# Reading a Helical Interface: A Minibinder Against a UrcA Family Protein

A phenylalanine on one of the target's helices is the landmark of this site: four side chains of the starting binder gather around it, and a tyrosine lies close by on the same helix. The target is a UrcA family protein from Hyphomicrobium, and the binder is a small helical protein of 94 residues. Every structure and binding outcome below is computed, not measured.

Target sequence: MFASTHPTGLRLLIYVAAVLAPPGFAAAAPAVEATDAARSAVAQMTPHDVGSRYGQALGAIEICPGTQTTVKVPALNTLYTGAELQAFQTQAFRIYNAWIKLKQCAMVDDPSECKVVIEESCAAAITEIGPSGTVFPGLLEGPGR

Starting binder sequence: MNFTEKEKVKIINKIRAFKFQLYDKYLSGYSEDSSFSSIPPEKGWEVLNEVAKIILGEEYFEKTLSKYSSVEEAIEALKEDFEELLLKKLKEVL

Co-folded model of the target and the binder:
């Protein structure tokens, strides 16, 4: 499956340069570059669809061991205003909340069914939004490669 | 204490996730606390976003982070501040 179409090879070089900037500029430089990359990556997605993947990224790091979000994730919060922002946030809320309810389900004394769903959901998140994600590559990184 | 950029991203995302938990807790049609249920959804999100902008504003965020040595402590402090400020602002809207 060859879903990754975005040029991610320059991300590391950009981060290195941003880290070396003066403190006042270092905080701004990474955010600006992540915002531009996020806009390019979402050109073919609705705010609702981007919200789904944002919520998935935030949900996955709550449950899926060893996962972390990338700088692309907070950059998604800068893309929208007005009605588009509301569509993005409403869907992100729905998806994130579903993950949290699944996490709560797995905390009971006999959580076997919830744990299976968690394992499947974590695998899907890596497949869909991981480094080679089929839907939105590069939102999530972690041990599942 | 000085947090790495990856740690700051983690903290920011935990606080943005907490915004959604607060919406669920106080403002959604399914909230268990009905004190603010009359606030229209658009206004509810507007207030939540205003509070998040304050809590995650560079000056406030960095000053808060400087008081703590662990990511978890910083997250909990920011969550407490977020919820406290949110409740204050929601009462003003009523």
């Amino acid at each position: 499956m060859f879903a990754s179409t975005h040029p991610t090879g320059l991300r590391l070089l950009i981060y290195v340069a941003a880290v070396l900037a003066p403190p006042g500029f270092a905080a701004a430089a990474p955010a600006v570059e992540a915002t531009d990359a996020a806009r390019s990556a979402v050109a073919q997605m609705t705010p609702h669809d981007v919200g789904s993947r944002y919520g998935q990224a935030l949900g996955a790091i709550e449950i899926c061991p060893g996962t972390q979000t990338t700088v692309k994730v907070p950059a998604l919060n800068t893309l929208y205003t007005g009605a588009e922002l509301q569509a993005f946030q409403t869907q992100a809320f729905r998806i994130y909340n579903a993950w949290i309810k699944l996490k709560q389900c797995a905390m009971v004394d006999d959580p076997s069914e919830c744990k299976v769903v968690i394992e499947e959901s974590c695998a899907a998140a890596i497949t869909e939004i991981g480094p080679s994600g089929t839907v939105f590559p590069g939102l999530l990184e972690g041990p599942g490669r | 204490m000085n947090f790495t950029e990856k740690e700051k991203v983690k903290i920011i995302n935990k606080i943005r996730a907490f915004k959604f938990q607060l919406y669920d807790k106080y403002l959604s049609g399914y909230s268990e606390d009905s004190s603010f249920s009359s606030i229209p959804p658009e206004k509810g999100w507007e207030v939540l976003n205003e509070v998040a902008k304050i809590i995650l504003g560079e000056e406030y965020f960095e000053k808060t982070l400087s008081k703590y040595s662990s990511v978890e402590e910083a997250i909990e402090a920011l969550k407490e501040d977020f919820e406290e400020l949110l409740l204050k602002k929601l009462k003003e809207v009523l």

The landmark is target F93, and its neighbor is Y96. In the starting design, F20, Y23 and D24 on the binder's first helix and W45 on its second all pack against F93. F20 also reaches Y54, A92 and Y96, while A17 and Q21 meet Y96. Further along the first helix, V9 packs on P74, N13 packs on L58 and hydrogen-bonds to T69, and R16 packs on N77. Two lysines form salt bridges, K6 with E141 and K14 with E62. On the second helix, N49 hydrogen-bonds to Q89.

Each trial below tests one or two replacements on the baseline, meaning the best design so far. The starting design is the first baseline.

## Trial 1: I12F/Q21I

True or false: compared with the baseline, I12F/Q21I changes predicted binding to the target very little.

Result: False; predicted binding deteriorates, and the baseline stays. Both residues are on the binder's first helix. I12 has only a slight contact with P74, whereas Q21 hydrogen-bonds to Y96. The model places neither new side chain reliably. An isoleucine side chain cannot hydrogen-bond, which may contribute, but the two replacements are not separated here.

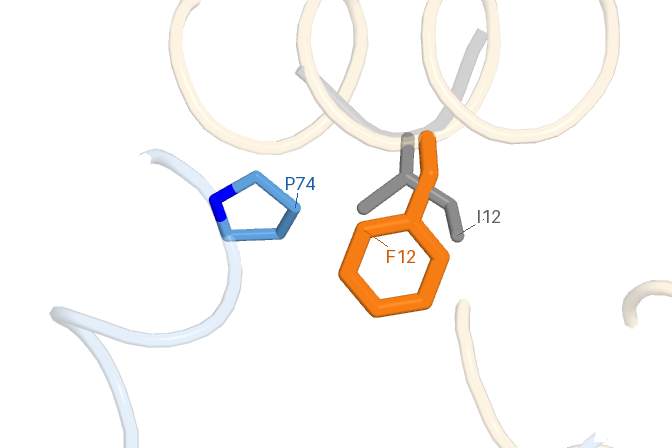
Close-up of I12F laid onto the earlier design's pose, with the old side chain in gray, the new one in orange and target residue P74 in blue. These views use one predicted model apiece and draw its polar contacts as dashes; only those that persist from model to model count as bonds in the text.

## Trial 2: F20M/W45S

What is the expected binding outcome of F20M/W45S?

Result: Probably diminished binding; the baseline is kept. F20 packs on Y54, A92, F93 and Y96, and W45 packs on F93 from the second helix. The variant's pose is too uncertain to show what replaces these contacts. Two aromatic rings are removed at once, a likely cost beside F93, though the trial cannot say which matters more.

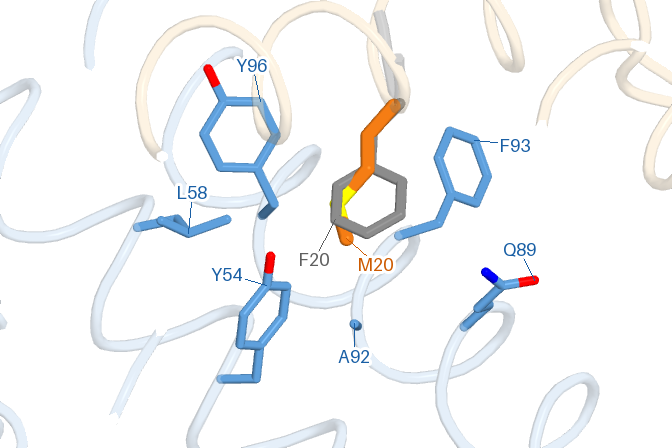
Close-up of F20M laid onto the earlier design's pose, with target residues including Y54, A92, F93 and Y96.

## Trial 3: N13R

Classify the effect of N13R on predicted binding to the target as increased, decreased, or unchanged.

Result: Decreased, so N13 remains in the baseline. This first-helix asparagine packs on L58 and hydrogen-bonds to T69. Where the arginine would settle is unclear from the model. Arginine is much larger and carries a positive charge, so it may not fit where the compact, neutral asparagine did.

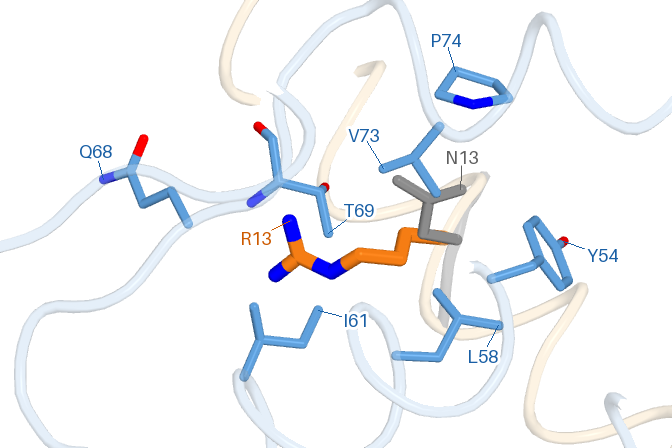
Close-up of N13R laid onto the earlier design's pose, with target residues including L58 and T69.

## Trial 4: A17L

Weaker or stronger: the binder with A17L, as predicted?

Result: Weaker, and the replacement is dropped. A17 is a small residue in the middle of the first helix, packed on Y96. No dependable position emerges for the leucine. Both side chains are nonpolar, so size is the plainer suspect: there may be little room for a bulkier group against Y96.

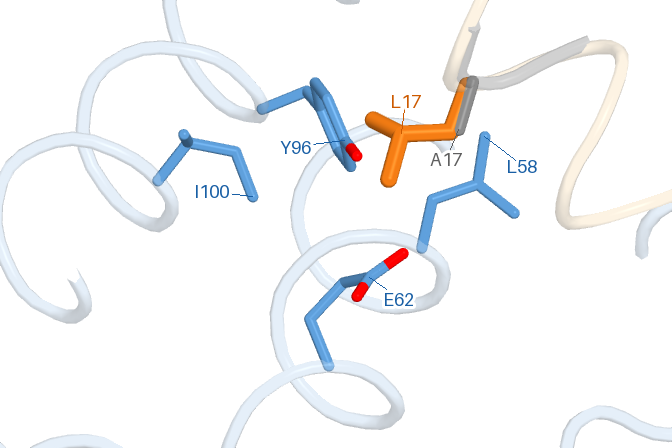
Close-up of A17L laid onto the earlier design's pose, with target residues L58, E62, Y96 and I100.

## Trial 5: N49Q

True or false: compared with the baseline, N49Q changes predicted binding to the target very little.

Result: False; predicted binding deteriorates, and N49 stays. On the second helix, N49 hydrogen-bonds to Q89. Glutamine carries the same amide group on a longer side chain, but the model does not settle where it goes. Since the chemistry is nearly the same, the added length is the likelier problem.

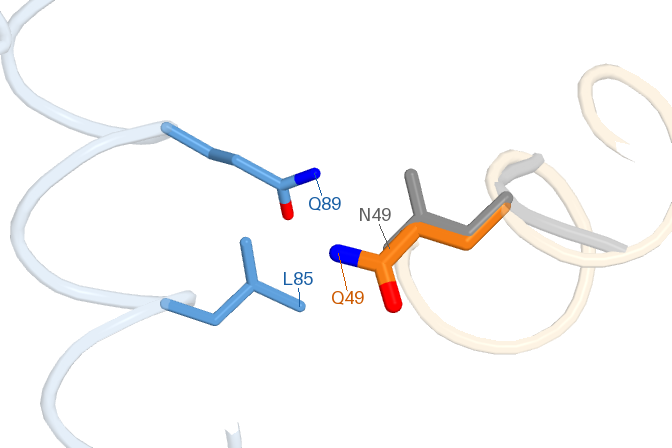
Close-up of N49Q laid onto the earlier design's pose, with target residues L85 and Q89.

## Trial 6: W45N

What is the expected binding outcome of W45N?

Result: Probably diminished binding; the baseline does not change. W45 lies on the second helix and packs on F93. The asparagine's contacts cannot be read with confidence. It is small and polar, and so probably a poor substitute for a broad aromatic side chain next to a phenylalanine. Here W45 is replaced alone, so the predicted loss belongs to this position.

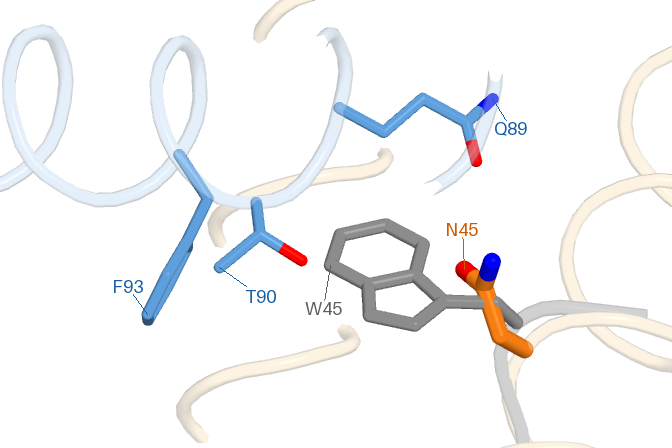
Close-up of W45N laid onto the earlier design's pose, with target residues Q89, T90 and F93.

## Trial 7: F20K

Classify the effect of F20K on predicted binding to the target as increased, decreased, or unchanged.

Result: Decreased, and F20 is retained. The phenylalanine packs among Y54, A92, F93 and Y96, a largely nonpolar and aromatic setting. The lysine has no well-defined placement in the model. Its positive charge is probably unwelcome there. This trial tests F20 on its own.

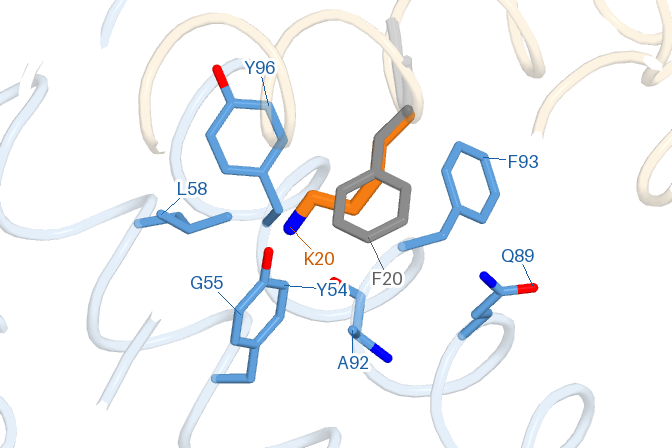
Close-up of F20K laid onto the earlier design's pose, with target residues including Y54, A92, F93 and Y96.

## Trial 8: Y23L

Weaker or stronger: the binder with Y23L, as predicted?

Result: Weaker; the tyrosine stays in the baseline. Y23, near the end of the first helix, packs on F93. How the leucine would meet the target remains unresolved. Leucine is nonpolar but has no ring, which suggests that greasiness alone does not replace an aromatic partner for F93.

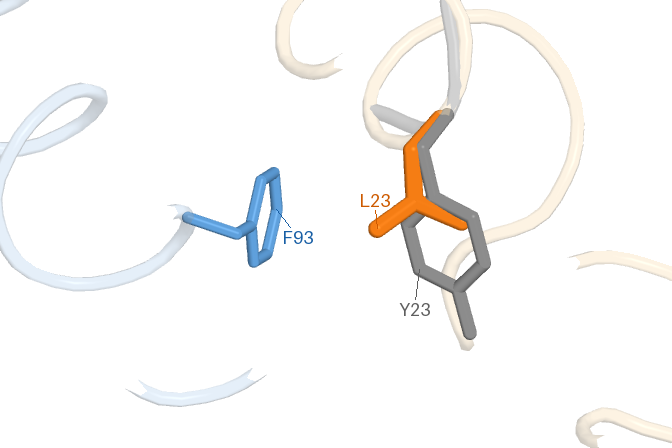
Close-up of Y23L laid onto the earlier design's pose, with target residue F93.

## Trial 9: N13D/F20W

True or false: compared with the baseline, N13D/F20W changes predicted binding to the target very little.

Result: False; predicted binding deteriorates, and neither replacement is carried forward. N13 packs on L58 and hydrogen-bonds to T69, while F20 packs on Y54, A92, F93 and Y96. The new contacts are not reliably modelled. Aspartate adds a negative charge and tryptophan adds bulk; either could hurt, and the trial does not tell them apart.

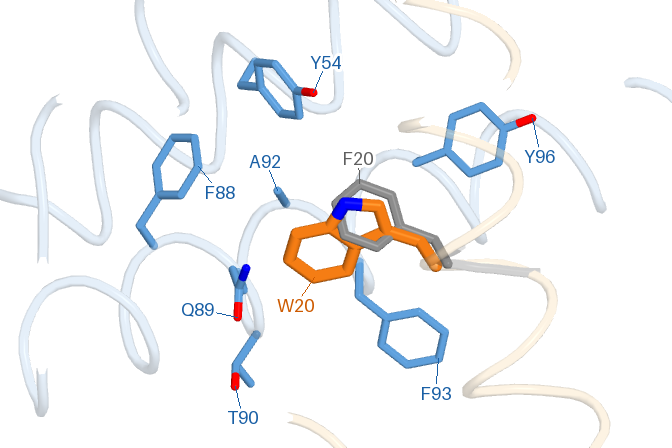
Close-up of F20W laid onto the earlier design's pose, with target residues including Y54, A92, F93 and Y96.

## Trial 10: V9S

What is the expected binding outcome of V9S?

Result: Probably diminished binding, so V9 is kept. This residue sits toward the start of the first helix and packs on P74. The serine's contacts are uncertain in the model. Serine is smaller and polar, so it probably offers P74 a poorer nonpolar surface.

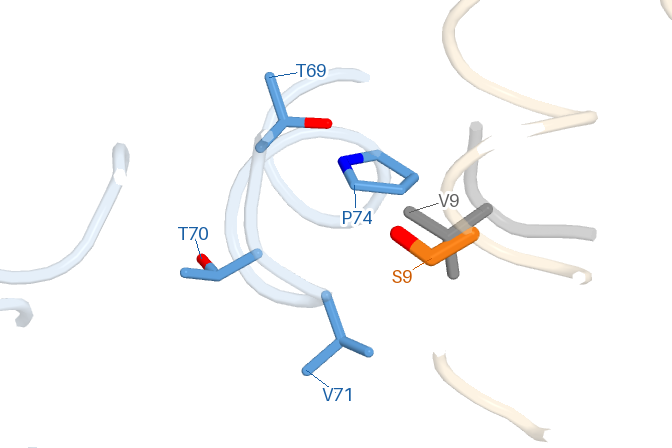
Close-up of V9S, with target residues T69, T70, V71 and P74.

## Trial 11: V9I/R16G

Classify the effect of V9I/R16G on predicted binding to the target as increased, decreased, or unchanged.

Result: Increased, by a large margin; the pair becomes the new baseline. V9 packs on P74, and I9 packs on both P74 and V71. R16 packs on N77, whereas G16 has only slight contact with Y54 and L58. The binder also shifts in its predicted pose. Isoleucine's extra nonpolar bulk fits the gain at V71, but the improvement belongs to the pair, and neither replacement can claim it alone.

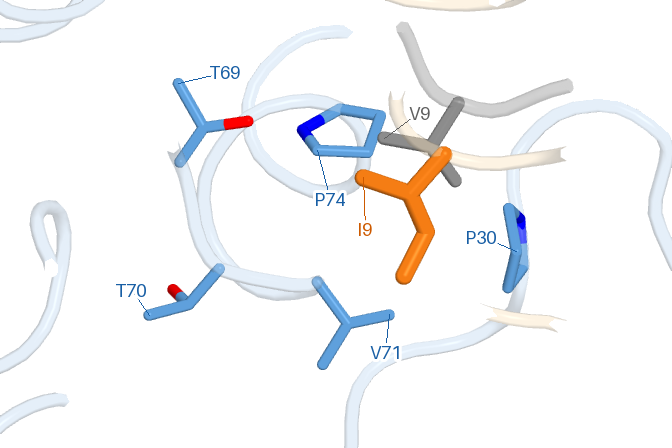
Close-up of V9I, with target residues P30, T69, T70, V71 and P74.

## Trial 12: G57T/E58L

Weaker or stronger: the binder with G57T/E58L, as predicted?

Result: Much weaker; the baseline keeps G57 and E58. G57 is in a loop and makes no steady contact with the target, while E58, at the third helix, only grazes A21 and P22. The variant's pose cannot be trusted in detail. Such slight contacts do not explain so large a predicted drop, and the two replacements remain unseparated.

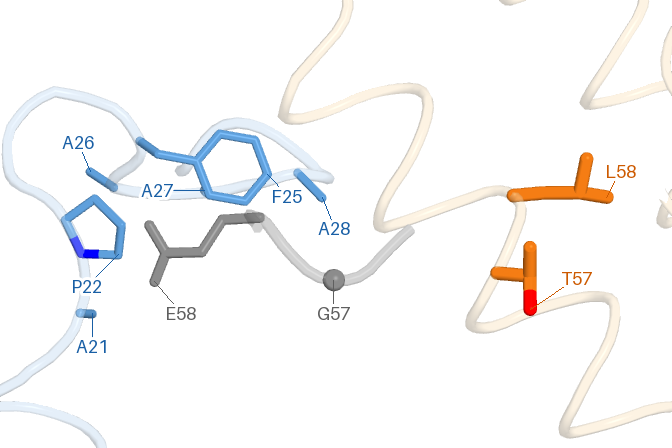
Close-up of G57T and E58L laid onto the earlier design's pose, with target residues including A21 and P22.

## Trial 13: G16Y

True or false: compared with the baseline, G16Y changes predicted binding to the target very little.

Result: False; predicted binding improves, and Y16 joins I9 in the new baseline. G16, on the first helix, has only slight contact with Y54 and L58. Y16 packs on N77, the residue that the original arginine also met, and the pose shifts again. Glycine has no side chain to offer, so the gain plausibly comes from filling this position.

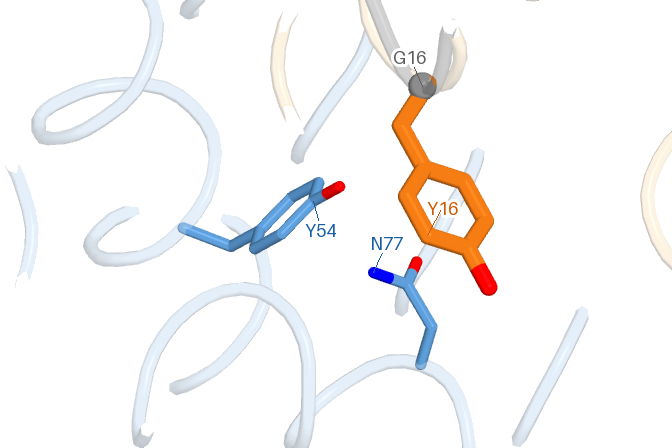
Close-up of G16Y, with target residues Y54 and N77.

## Trial 14: F20I

What is the expected binding outcome of F20I?

Result: Probably greatly diminished binding; F20 stays. In the current baseline this phenylalanine packs on L58 as well as Y54, A92, F93 and Y96. The isoleucine's placement is not reliable. It is nonpolar but not aromatic, so the likely loss is the ring among the target's own aromatic residues.

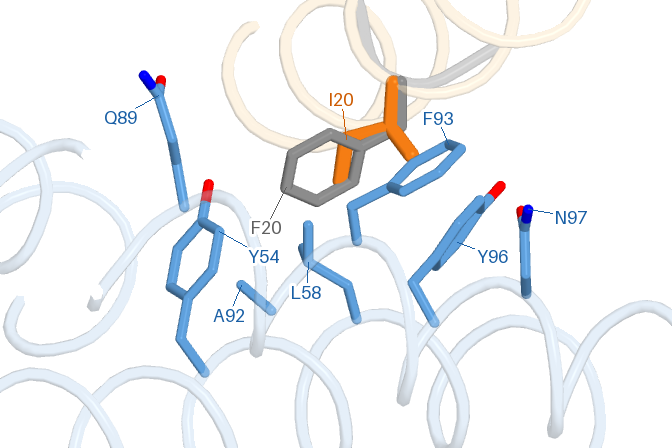
Close-up of F20I laid onto the earlier design's pose, with target residues including Y54, L58, F93 and Y96.

## Trial 15: F20L/D24E

Classify the effect of F20L/D24E on predicted binding to the target as increased, decreased, or unchanged.

Result: Decreased, by a large margin, and the baseline stands. This time the new contacts can be read. L20 still packs on F93 and Y96 but no longer on Y54, L58 or A92, and E24 keeps D24's contact with F93. The pose shifts: I9 loses P74, while Q21 packs on Y96 and F61 on A28. The smaller reach of L20 may contribute, though D24E is not tested apart from it.

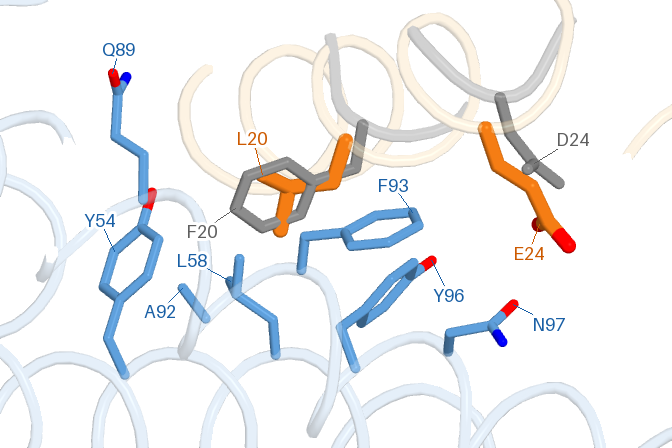
Close-up of F20L and D24E, with target residues including Y54, L58, A92, F93 and Y96.

## Trial 16: N13T

Weaker or stronger: the binder with N13T, as predicted?

Result: Much weaker; N13 is retained. Locally, little seems lost: T13 still packs on L58 and hydrogen-bonds to T69, and it adds packing on I61 and T69. However, the pose shifts and I9 no longer packs on P74. That distant loss may matter, but the contacts do not fully explain the size of the drop.

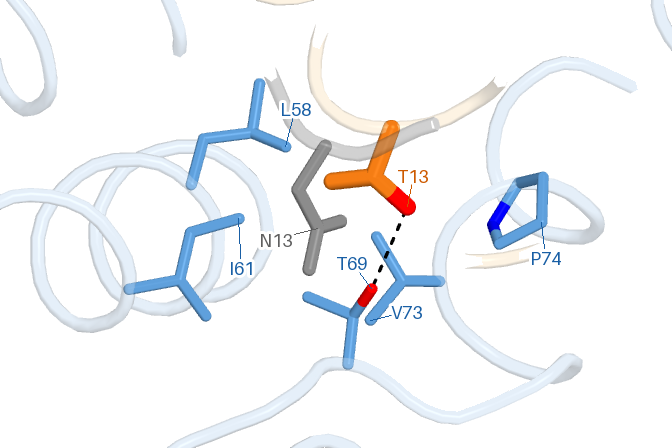
Close-up of N13T, with target residues L58, I61, T69, V73 and P74.

## Trial 17: E42L

True or false: compared with the baseline, E42L changes predicted binding to the target very little.

Result: False; predicted binding deteriorates greatly, and E42 stays. This second-helix glutamate has only a slight contact with Q86. The leucine's position is not resolved. Swapping a charged side chain for a nonpolar one may suit polar Q86 poorly, but so light a contact hardly accounts for the whole effect.

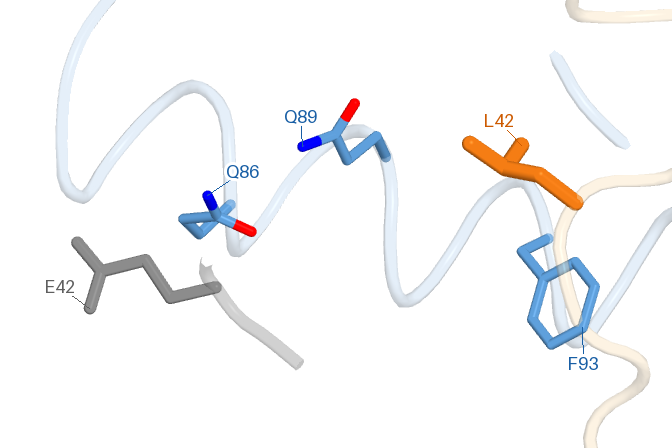
Close-up of E42L laid onto the earlier design's pose, with target residues Q86, Q89 and F93.

## The best design

The overall best is the baseline set in Trial 13. It differs from the starting design by V9I and R16Y, and its predicted binding is far better.

Final binder sequence: MNFTEKEKIKIINKIYAFKFQLYDKYLSGYSEDSSFSSIPPEKGWEVLNEVAKIILGEEYFEKTLSKYSSVEEAIEALKEDFEELLLKKLKEVL

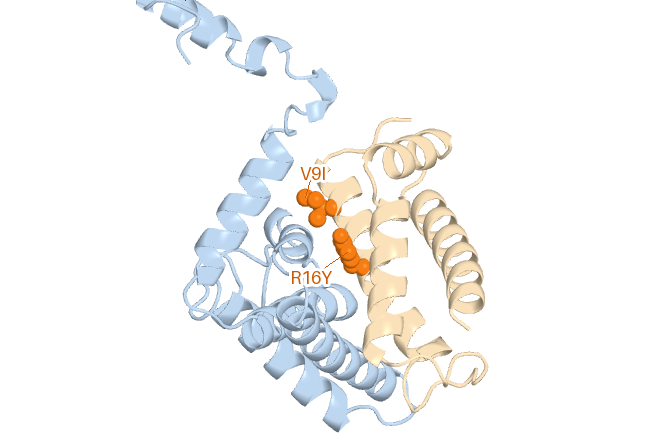
The whole final complex, with the target in pale blue, the binder in pale orange and the side chains that differ from the start as orange spheres.

## What this target wants from a binder

The predictions favor an aromatic cluster around F93. Position 20 carries the center: phenylalanine is preferred to lysine and isoleucine in single tests, while methionine, leucine and tryptophan also fail, but only alongside other replacements. Tyrosine at 23 and tryptophan at 45 complete the cluster.

Along the rest of the first helix, the predictions favor a nonpolar side chain at 9, facing P74 and V71. Valine outranks serine there; isoleucine looks promising, but it arrived together with a change at 16. Position 16 favors tyrosine over glycine, against N77. Position 17 favors small alanine over leucine, beside Y96.

Polar positions appear exacting. Asparagine is favored at 13, near L58 and T69, and at 49, near Q89, where even close relatives score as weaker. K14 keeps its salt bridge with E62 in the final model, though no trial tests it.

What to avoid, on these predictions, is charge or lost aromaticity at 20, extra bulk at 17, and leucine at 42. Changing 57 and 58 together also looks costly, for reasons the contacts leave open.